Biochemist: The target is the SecDF P1 head subdomain domain-containing protein from Sphingomonadales.

Target sequence: MMIRRALPFLLLLVSTPAHAGASHLLVAGENFVQADILDARAQPELDGTSSIRITFNEAAAKRIAIVTEGLVGKPAHVALDEQPVADPIVREPIRDGVLQLSGAWLLPDAEALAKKISGKDPLPDSLEE

Starting minibinder: SEEEQLRKVRRKLIGEKLELLGEPAVLALKEKGDKELADELIKAMADIVKAIDDKEKFKEAKKNFKKIMKEVKEKYGDEVEKYMQ

Structure prediction before any mutation:
């Protein structure tokens, strides 16, 4: 039994070296690293859940637009480090570089997930400060 | 550059928040026929966006916006709430 566990872990470490220490986001099979992402934030919804808004940089926005052009009316599978996150239906191609994910997250969980996605805190947008 | 892209994203986020907060007040002012205060509020919102890259101007623009929003709520708070729903 211990030999089988050691073999799967070794294969994972060898086959996915780019995942060591940094998160990556898959959107419909296209890989996005944290450097592709300018901002990720949780947004509270009226129903007590939270959504996540992801803003890609200019280069990555072109890639997300291409990927989503073929998916209108279909789900785009979103995963973070191979863990399923959401399957939003693509209503129109994403051309402004903004991906919005809806889920049953509480605000703190969405905030933690957003920070893992971008690797940084959200850009300041407070009008109170 | 990435710095320029971050500035554009921040400007967009602030602009969207200003529309969310200010639009019900602008609609209420127009419905009540208070064109002068509506014009002041629209200018205050635009001034915040123009000042994003200047810390002192941004602070003053936010302060002015809050002052105008307080005046709108004091005069027309019930009307503003009609447009928030």
């Amino acid at each position: 039994m211990m030999i089988r566990r050691a073999l799967p872990f070794l294969l994972l470490l060898v086959s996915t070296p780019a995942h060591a220490g940094a998160s990556h986001l898959l959107v419909a099979g296209e890989n996005f690293v944290q450097a592709d992402i300018l901002d990720a934030r949780a947004q509270p919804e009226l129903d007590g859940t939270s959504s996540i808004r992801i803003t890609f940089n200019e280069a990555a926005a072109k890639r997300i637009a291409i990927v989503t052009e073929g998916l209108v009316g279909k789900p785009a599978h979103v995963a973070l480090d191979e863990q399923p996150v959401a399957d939003p239906i693509v209503r129109e191609p994403i051309r402004d570089g903004v991906l919005q994910l809806s889920g049953a997250w509480l605000l703190p969980d969405a905030e933690a997930l957003a920070k893992k996605i971008s690797g940084k805190d959200p850009l300041p947008d407070s009008l109170e400060e | 550059s990435e710095e320029e892209q971050l500035r554009k994203v921040r400007r967009k986020l602030i602009g969207e928040k200003l529309e969310l907060l200010g639009e019900p007040a602008v609609l209420a002012l127009k419905e009540k026929g208070d064109k002068e205060l509506a014009d002041e509020l629209i200018k205050a919102m635009a001034d915040i966006v123009k000042a994003i890259d200047d810390k002192e101007k941004f602070k003053e623009a936010k302060k002015n916006f809050k002052k105008i929003m307080k005046e709108v709520k004091e005069k027309y708070g019930d009307e503003v709430e009609k447009y928030m729903q």

All structures and binding effects discussed here are predicted, not measured.

What does L13V do to the binder?

Structural biologist: Predicted affinity is much lower than for the starting design. Leu13, on the binder's first helix, rests against the target's Arg41 and Arg53, whereas the mutant has no reliable placement on the target. Valine may be too short to reach those arginines, and it is less suited to a helix.

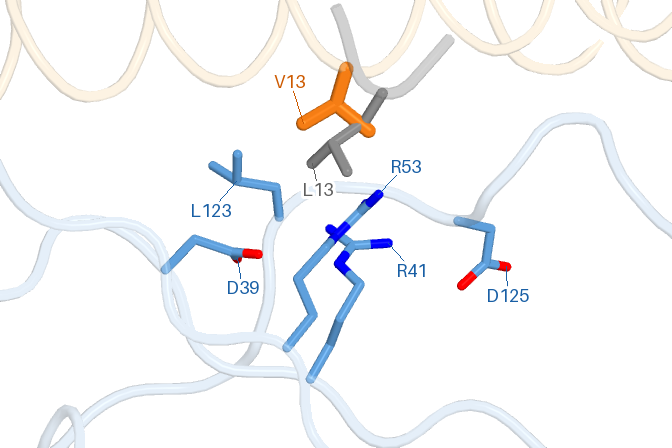
L13V near target Arg41 and Arg53, with the old side chain gray, the new one orange and target residues blue. The close-ups each come from a single predicted structure, whose polar contacts are dashed; the discussion ignores those that don't recur across predictions.

Biochemist: What about E2W?

Structural biologist: The predicted effect is strongly negative. Glu2, at the start of the first helix, only grazes target Leu38, yet with tryptophan the binding mode becomes uncertain. That slight contact doesn't explain so large a loss.

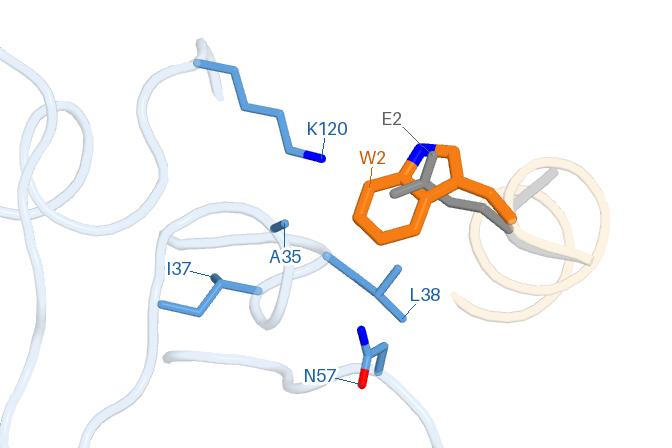
E2W beside target Ile37, Leu38 and Lys120.

Biochemist: And Q5K?

Structural biologist: It is predicted to diminish binding sharply. Gln5, on the first helix, lies against target Leu38 and Glu58 and hydrogen-bonds to the Glu58 backbone. Lysine yields no convincing complex despite the nearby acid, suggesting that the amide's fit matters more than charge attraction.

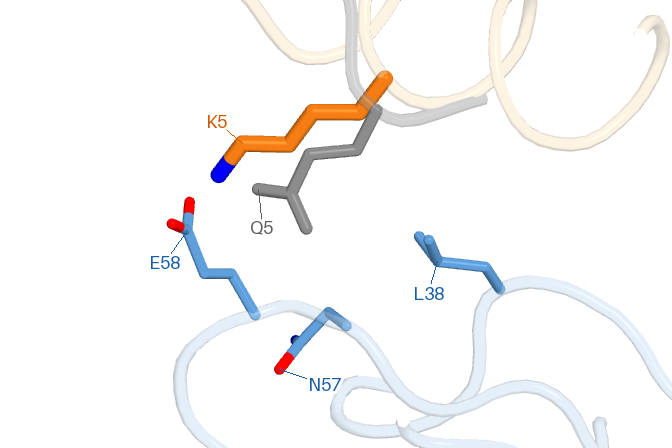
Q5K with target Leu38, Asn57 and Glu58.

Biochemist: What happens when Q5K comes with L13Y?

Structural biologist: Predicted affinity is again far lower than at the start. The binder has no dependable position, so I can't say what replaces its Gln5 and Leu13 contacts. Since Q5K is damaging alone, this says little about the tyrosine.

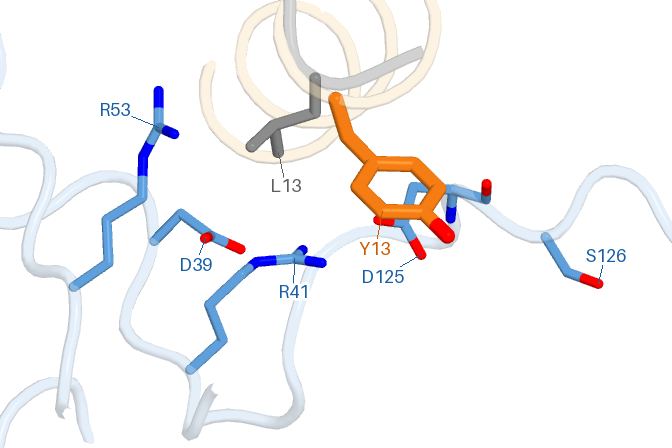
L13Y overlaid on the earlier design's pose, near target Asp39, Arg41 and Arg53.

Biochemist: How does Q5R with I48L fare?

Structural biologist: The pair has a large negative predicted effect. It replaces the Gln5 amide and reshapes Ile48, which touches target Leu127 from the second helix, and no clear complex emerges. Arginine may share lysine's difficulty at position 5, but neither substitution is isolated.

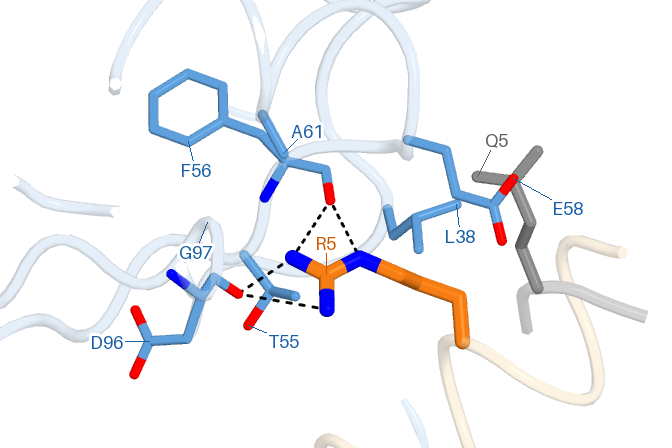
Q5R near target Leu38, Glu58 and Asp96.

Biochemist: What of E2D, V9L, K17R and K62F together?

Structural biologist: Predicted affinity is much lower, so the starting design remains the best design so far. On the first helix, Val9 nestles among target Leu38, Thr55 and Leu123, while Lys17 makes a salt bridge with target Asp125 and hydrogen-bonds to its backbone. Both Lys17 and the third helix's Lys62 lean on target Leu127. The mutant can't be placed reliably, and the loss can't be assigned to one substitution.

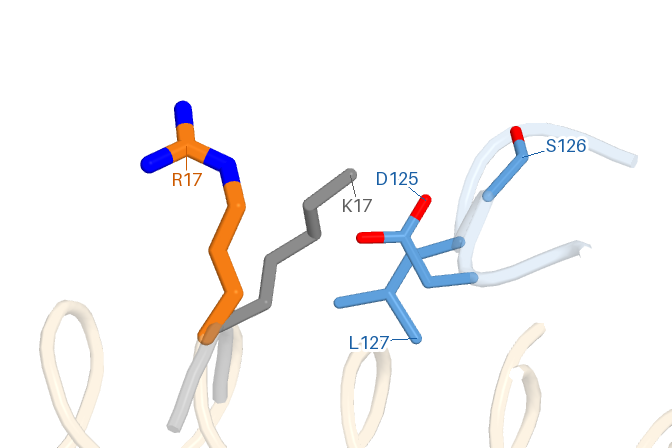
K17R overlaid on the earlier design's pose, with target Asp125, Ser126 and Leu127.

Biochemist: And L6E with L21R?

Structural biologist: This mutant is predicted to boost binding, and both substitutions carry forward. Both sit on the first helix. Leu6 touches target Leu38 and Leu123; Glu6 keeps the Leu123 contact and adds a salt bridge to target Lys120. Leu21 only brushes target Leu127, whereas Arg21 forms a salt bridge with target Glu128. Binder Arg10 and Leu13 also gain contacts with target Leu123 and Asp125, respectively. Matching nearby charges plausibly helps, though neither substitution can take the credit alone.

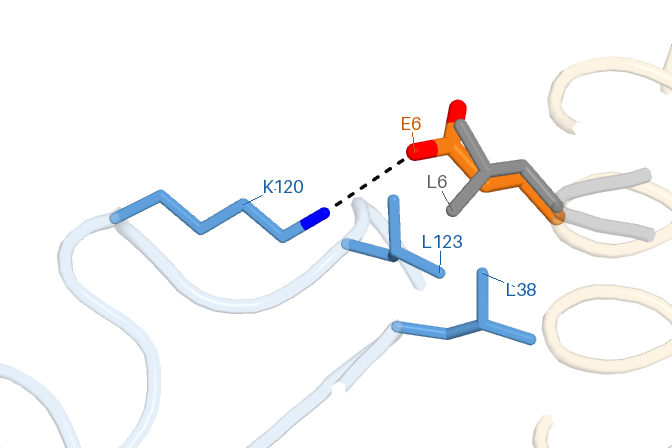
L6E with target Leu38, Lys120 and Leu123.

Biochemist: On that background, what do E6F, I14Y, L18W and K62N do?

Structural biologist: They are predicted to diminish binding greatly. Phenylalanine can't keep Glu6's salt bridge. Ile14, on the first helix, contacts target Asp125, while binder Leu18 and Lys62 meet target Leu127. The larger rings might crowd this target loop, but without a trustworthy complex that is conjecture.

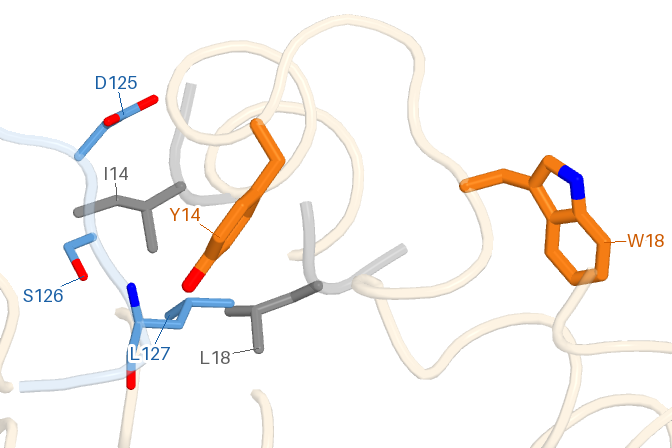
I14Y and L18W overlaid on the earlier design's pose, beside target Asp125, Ser126 and Leu127.

Biochemist: How about E2R, A38R, I48V and I68V?

Structural biologist: Predicted affinity is higher, making this the best design so far. Binder Glu2, which by now pairs with target Lys120, gives way to an arginine that hydrogen-bonds to the backbone of target Ala35 and Ile37 and lies along Leu38. That puts a positive charge near Lys120, and binder Glu6 loses its salt bridge too.

On the binder's second helix, position 48 skims target Leu127 before and after. Binder positions 38 and 68, on the second and third helices, make no lasting target contact in either form. The new backbone bonds may outweigh the lost charge pairs, but no mutant isolates E2R.

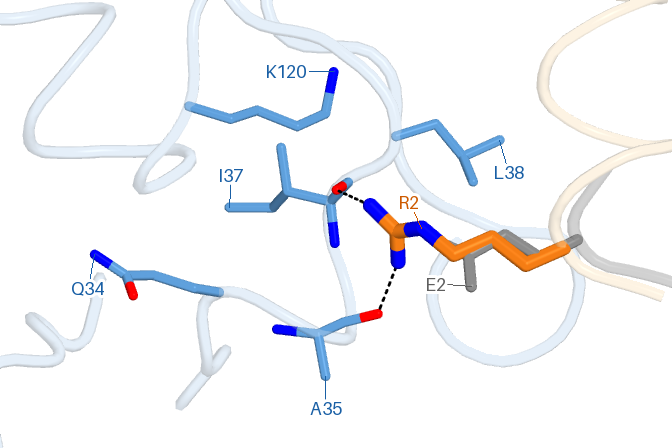
E2R with target Ala35, Ile37, Leu38 and Lys120.

Biochemist: What does L29A do?

Structural biologist: Predicted affinity is essentially unchanged. Neither side chain engages the target steadily from this first-helix position, which fits that result. Leu29 stays.

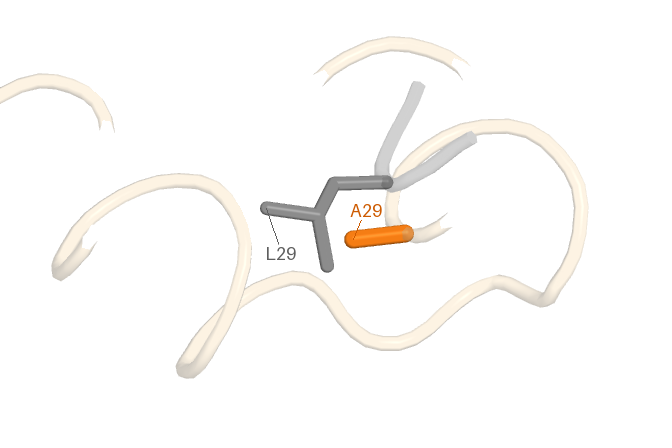
L29A, with no target residue close enough to be drawn.

Biochemist: And I14Y with K62S?

Structural biologist: The predicted effect is strongly negative. In the best design so far, Ile14 touches target Asp125, and Lys62 lies against target Leu127 while hydrogen-bonding to the Glu128 backbone. The mutant's placement is uncertain. Both mutants that enlarge position 14 and shorten position 62 fare badly, but either change could be responsible.

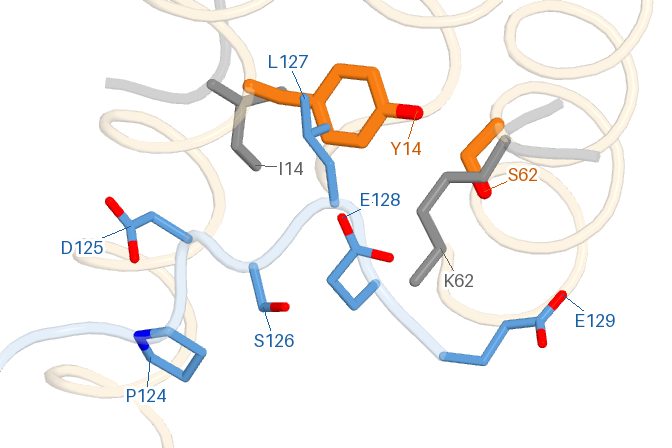
K62S and I14Y overlaid on the earlier design's pose, along target Pro124 to Glu129.

Biochemist: What happens with R10E?

Structural biologist: The predicted effect is about neutral, so Arg10 stays. From the first helix, it touches target Leu123 and hydrogen-bonds to the Pro124 backbone; glutamate touches both without that bond. Binder Arg21 and Lys66 also lose their salt bridges to target Glu128, and Lys62 stops resting on target Leu127. Those salt bridges may therefore be dispensable.

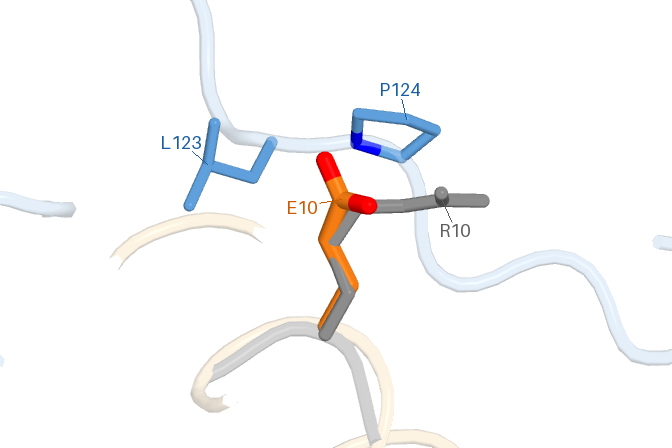
R10E beside target Leu123 and Pro124.

Biochemist: What about G15I?

Structural biologist: Its predicted effect is positive, and Ile15 joins the best design so far. Neither residue makes persistent target contact. Elsewhere, binder Lys62 gains a hydrogen bond to the backbone of target Ser126, and Arg10 loses contact with target Leu123. Replacing a flexible glycine may steady the first helix, although the contacts don't establish that.

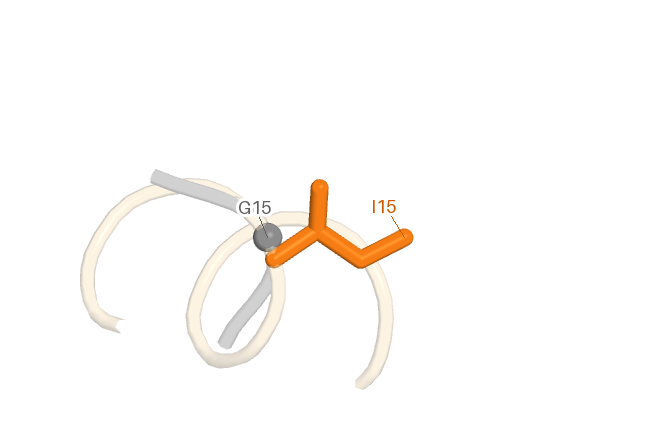
G15I, with no target residue near enough to show.

Biochemist: And R10H?

Structural biologist: Predicted affinity is far lower. Histidine touches target Pro124 and hydrogen-bonds to its backbone, just as arginine now does. The differences lie farther off: binder Lys17 trades its bond to the target's Asp125 backbone for simple contact, and Lys62 loses its hold on target Ser126 and Leu127, though Lys66 gains a bond to the Leu127 backbone. A shifted grip on this loop could be the cause. Lost positive charge alone is unlikely to be, since glutamate is tolerated in the earlier background.

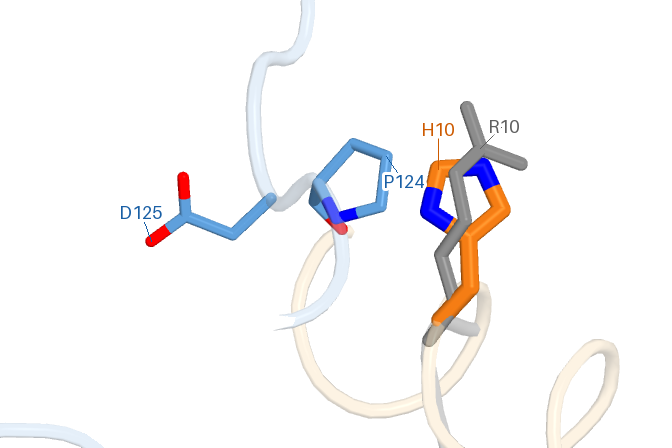
R10H beside target Pro124 and Asp125.

Biochemist: What do K12R and K17L do?

Structural biologist: Predicted affinity is much lower, and neither is kept. Lys12, on the first helix, sits near target Arg53, and arginine retains that like charge. Leucine at position 17 can form neither of lysine's polar links to target Asp125. That is a plausible cause, but the complex is uncertain and neither substitution is isolated.

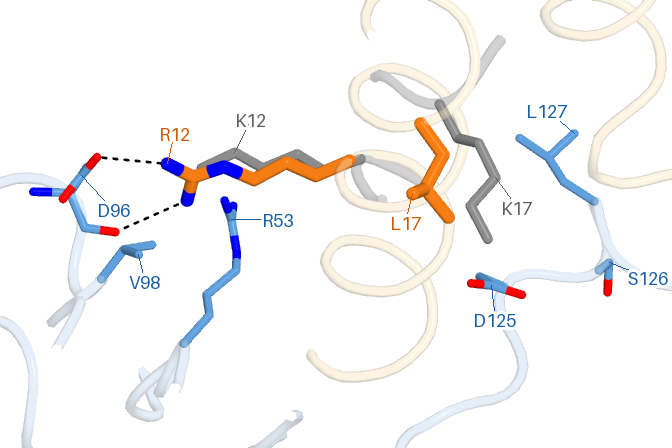
K12R and K17L with target Arg53, Asp96, Asp125 and Leu127.

Biochemist: How do Q5D, E6R, L13Y and K17R fare together?

Structural biologist: They are predicted to diminish binding markedly, so none carries forward. Binder Tyr13 keeps leucine's partners, reaches target Asp39, Leu123 and Asp125, and hydrogen-bonds to Thr55. Binder Arg6 adds bonds to the backbone of target Leu38 and Asp121, but sits near the positive Lys120.

Meanwhile, binder Asp5 retains target Leu38 but loses Glu58. Arg17 keeps the salt bridge to target Asp125, loses the backbone bond and approaches target Arg41. Binder Arg2 also shifts from target Ala35 and Leu38 toward Gln34, Ser118 and Lys120. Repulsion and lost hydrogen bonds may outweigh the gains, but the effects can't be separated.

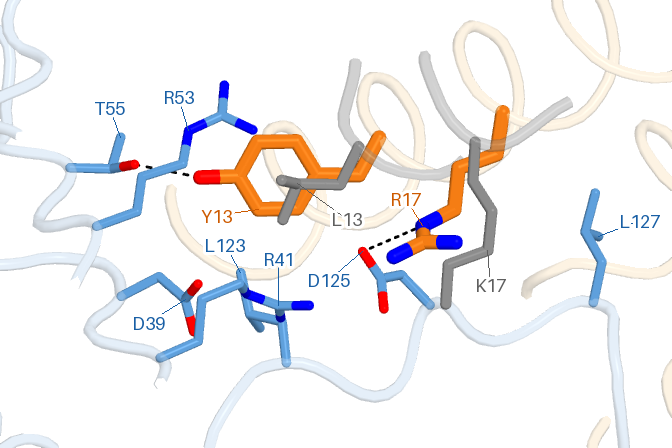
L13Y and K17R with target Arg41, Arg53, Thr55 and Asp125.

Biochemist: Which design is best overall, and how does it compare with the start?

Structural biologist: The one carrying E2R, L6E, G15I, L21R, A38R, I48V and I68V. Its predicted affinity is far higher, and its interface is modelled with confidence. Its sequence is: SREEQERKVRRKLIIEKLELRGEPAVLALKEKGDKELRDELIKAMADVVKAIDDKEKFKEAKKNFKKVMKEVKEKYGDEVEKYMQ

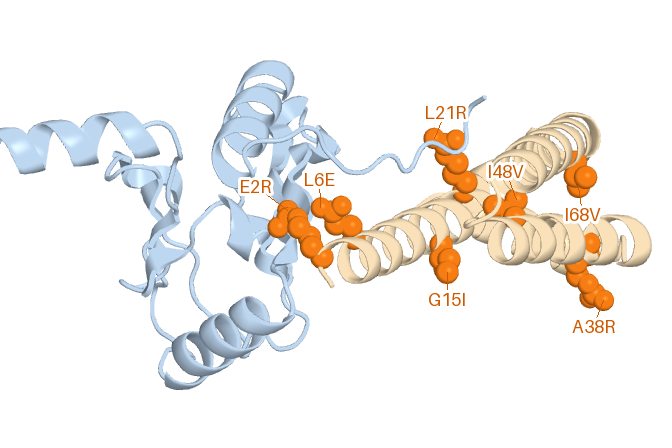
The final complex, with the target pale blue, the binder pale orange and side chains that differ from the start as orange spheres.

Biochemist: What does this target want from a binder?

Structural biologist: The predictions favor a first helix with Gln5 bonding to the target's Glu58 backbone, a compact Val9 among target Leu38, Thr55 and Leu123, and Leu13 against target Arg41 and Arg53, with binder Glu16 pairing with Arg53. Along the target's acidic tail, they favor binder Lys17 at target Asp125, binder Leu18 and Lys62 at target Leu127, and perhaps binder Arg21 and Lys66 near target Glu128. Binder Arg2 and Glu6 belong to favorable combinations, and isoleucine is preferred to glycine at position 15. The predictions argue against tryptophan at 2, lysine at 5, histidine at 10 and valine at 13 and, less certainly, against other charges at 5, tyrosine at 14, or replacing Lys17 or Lys62.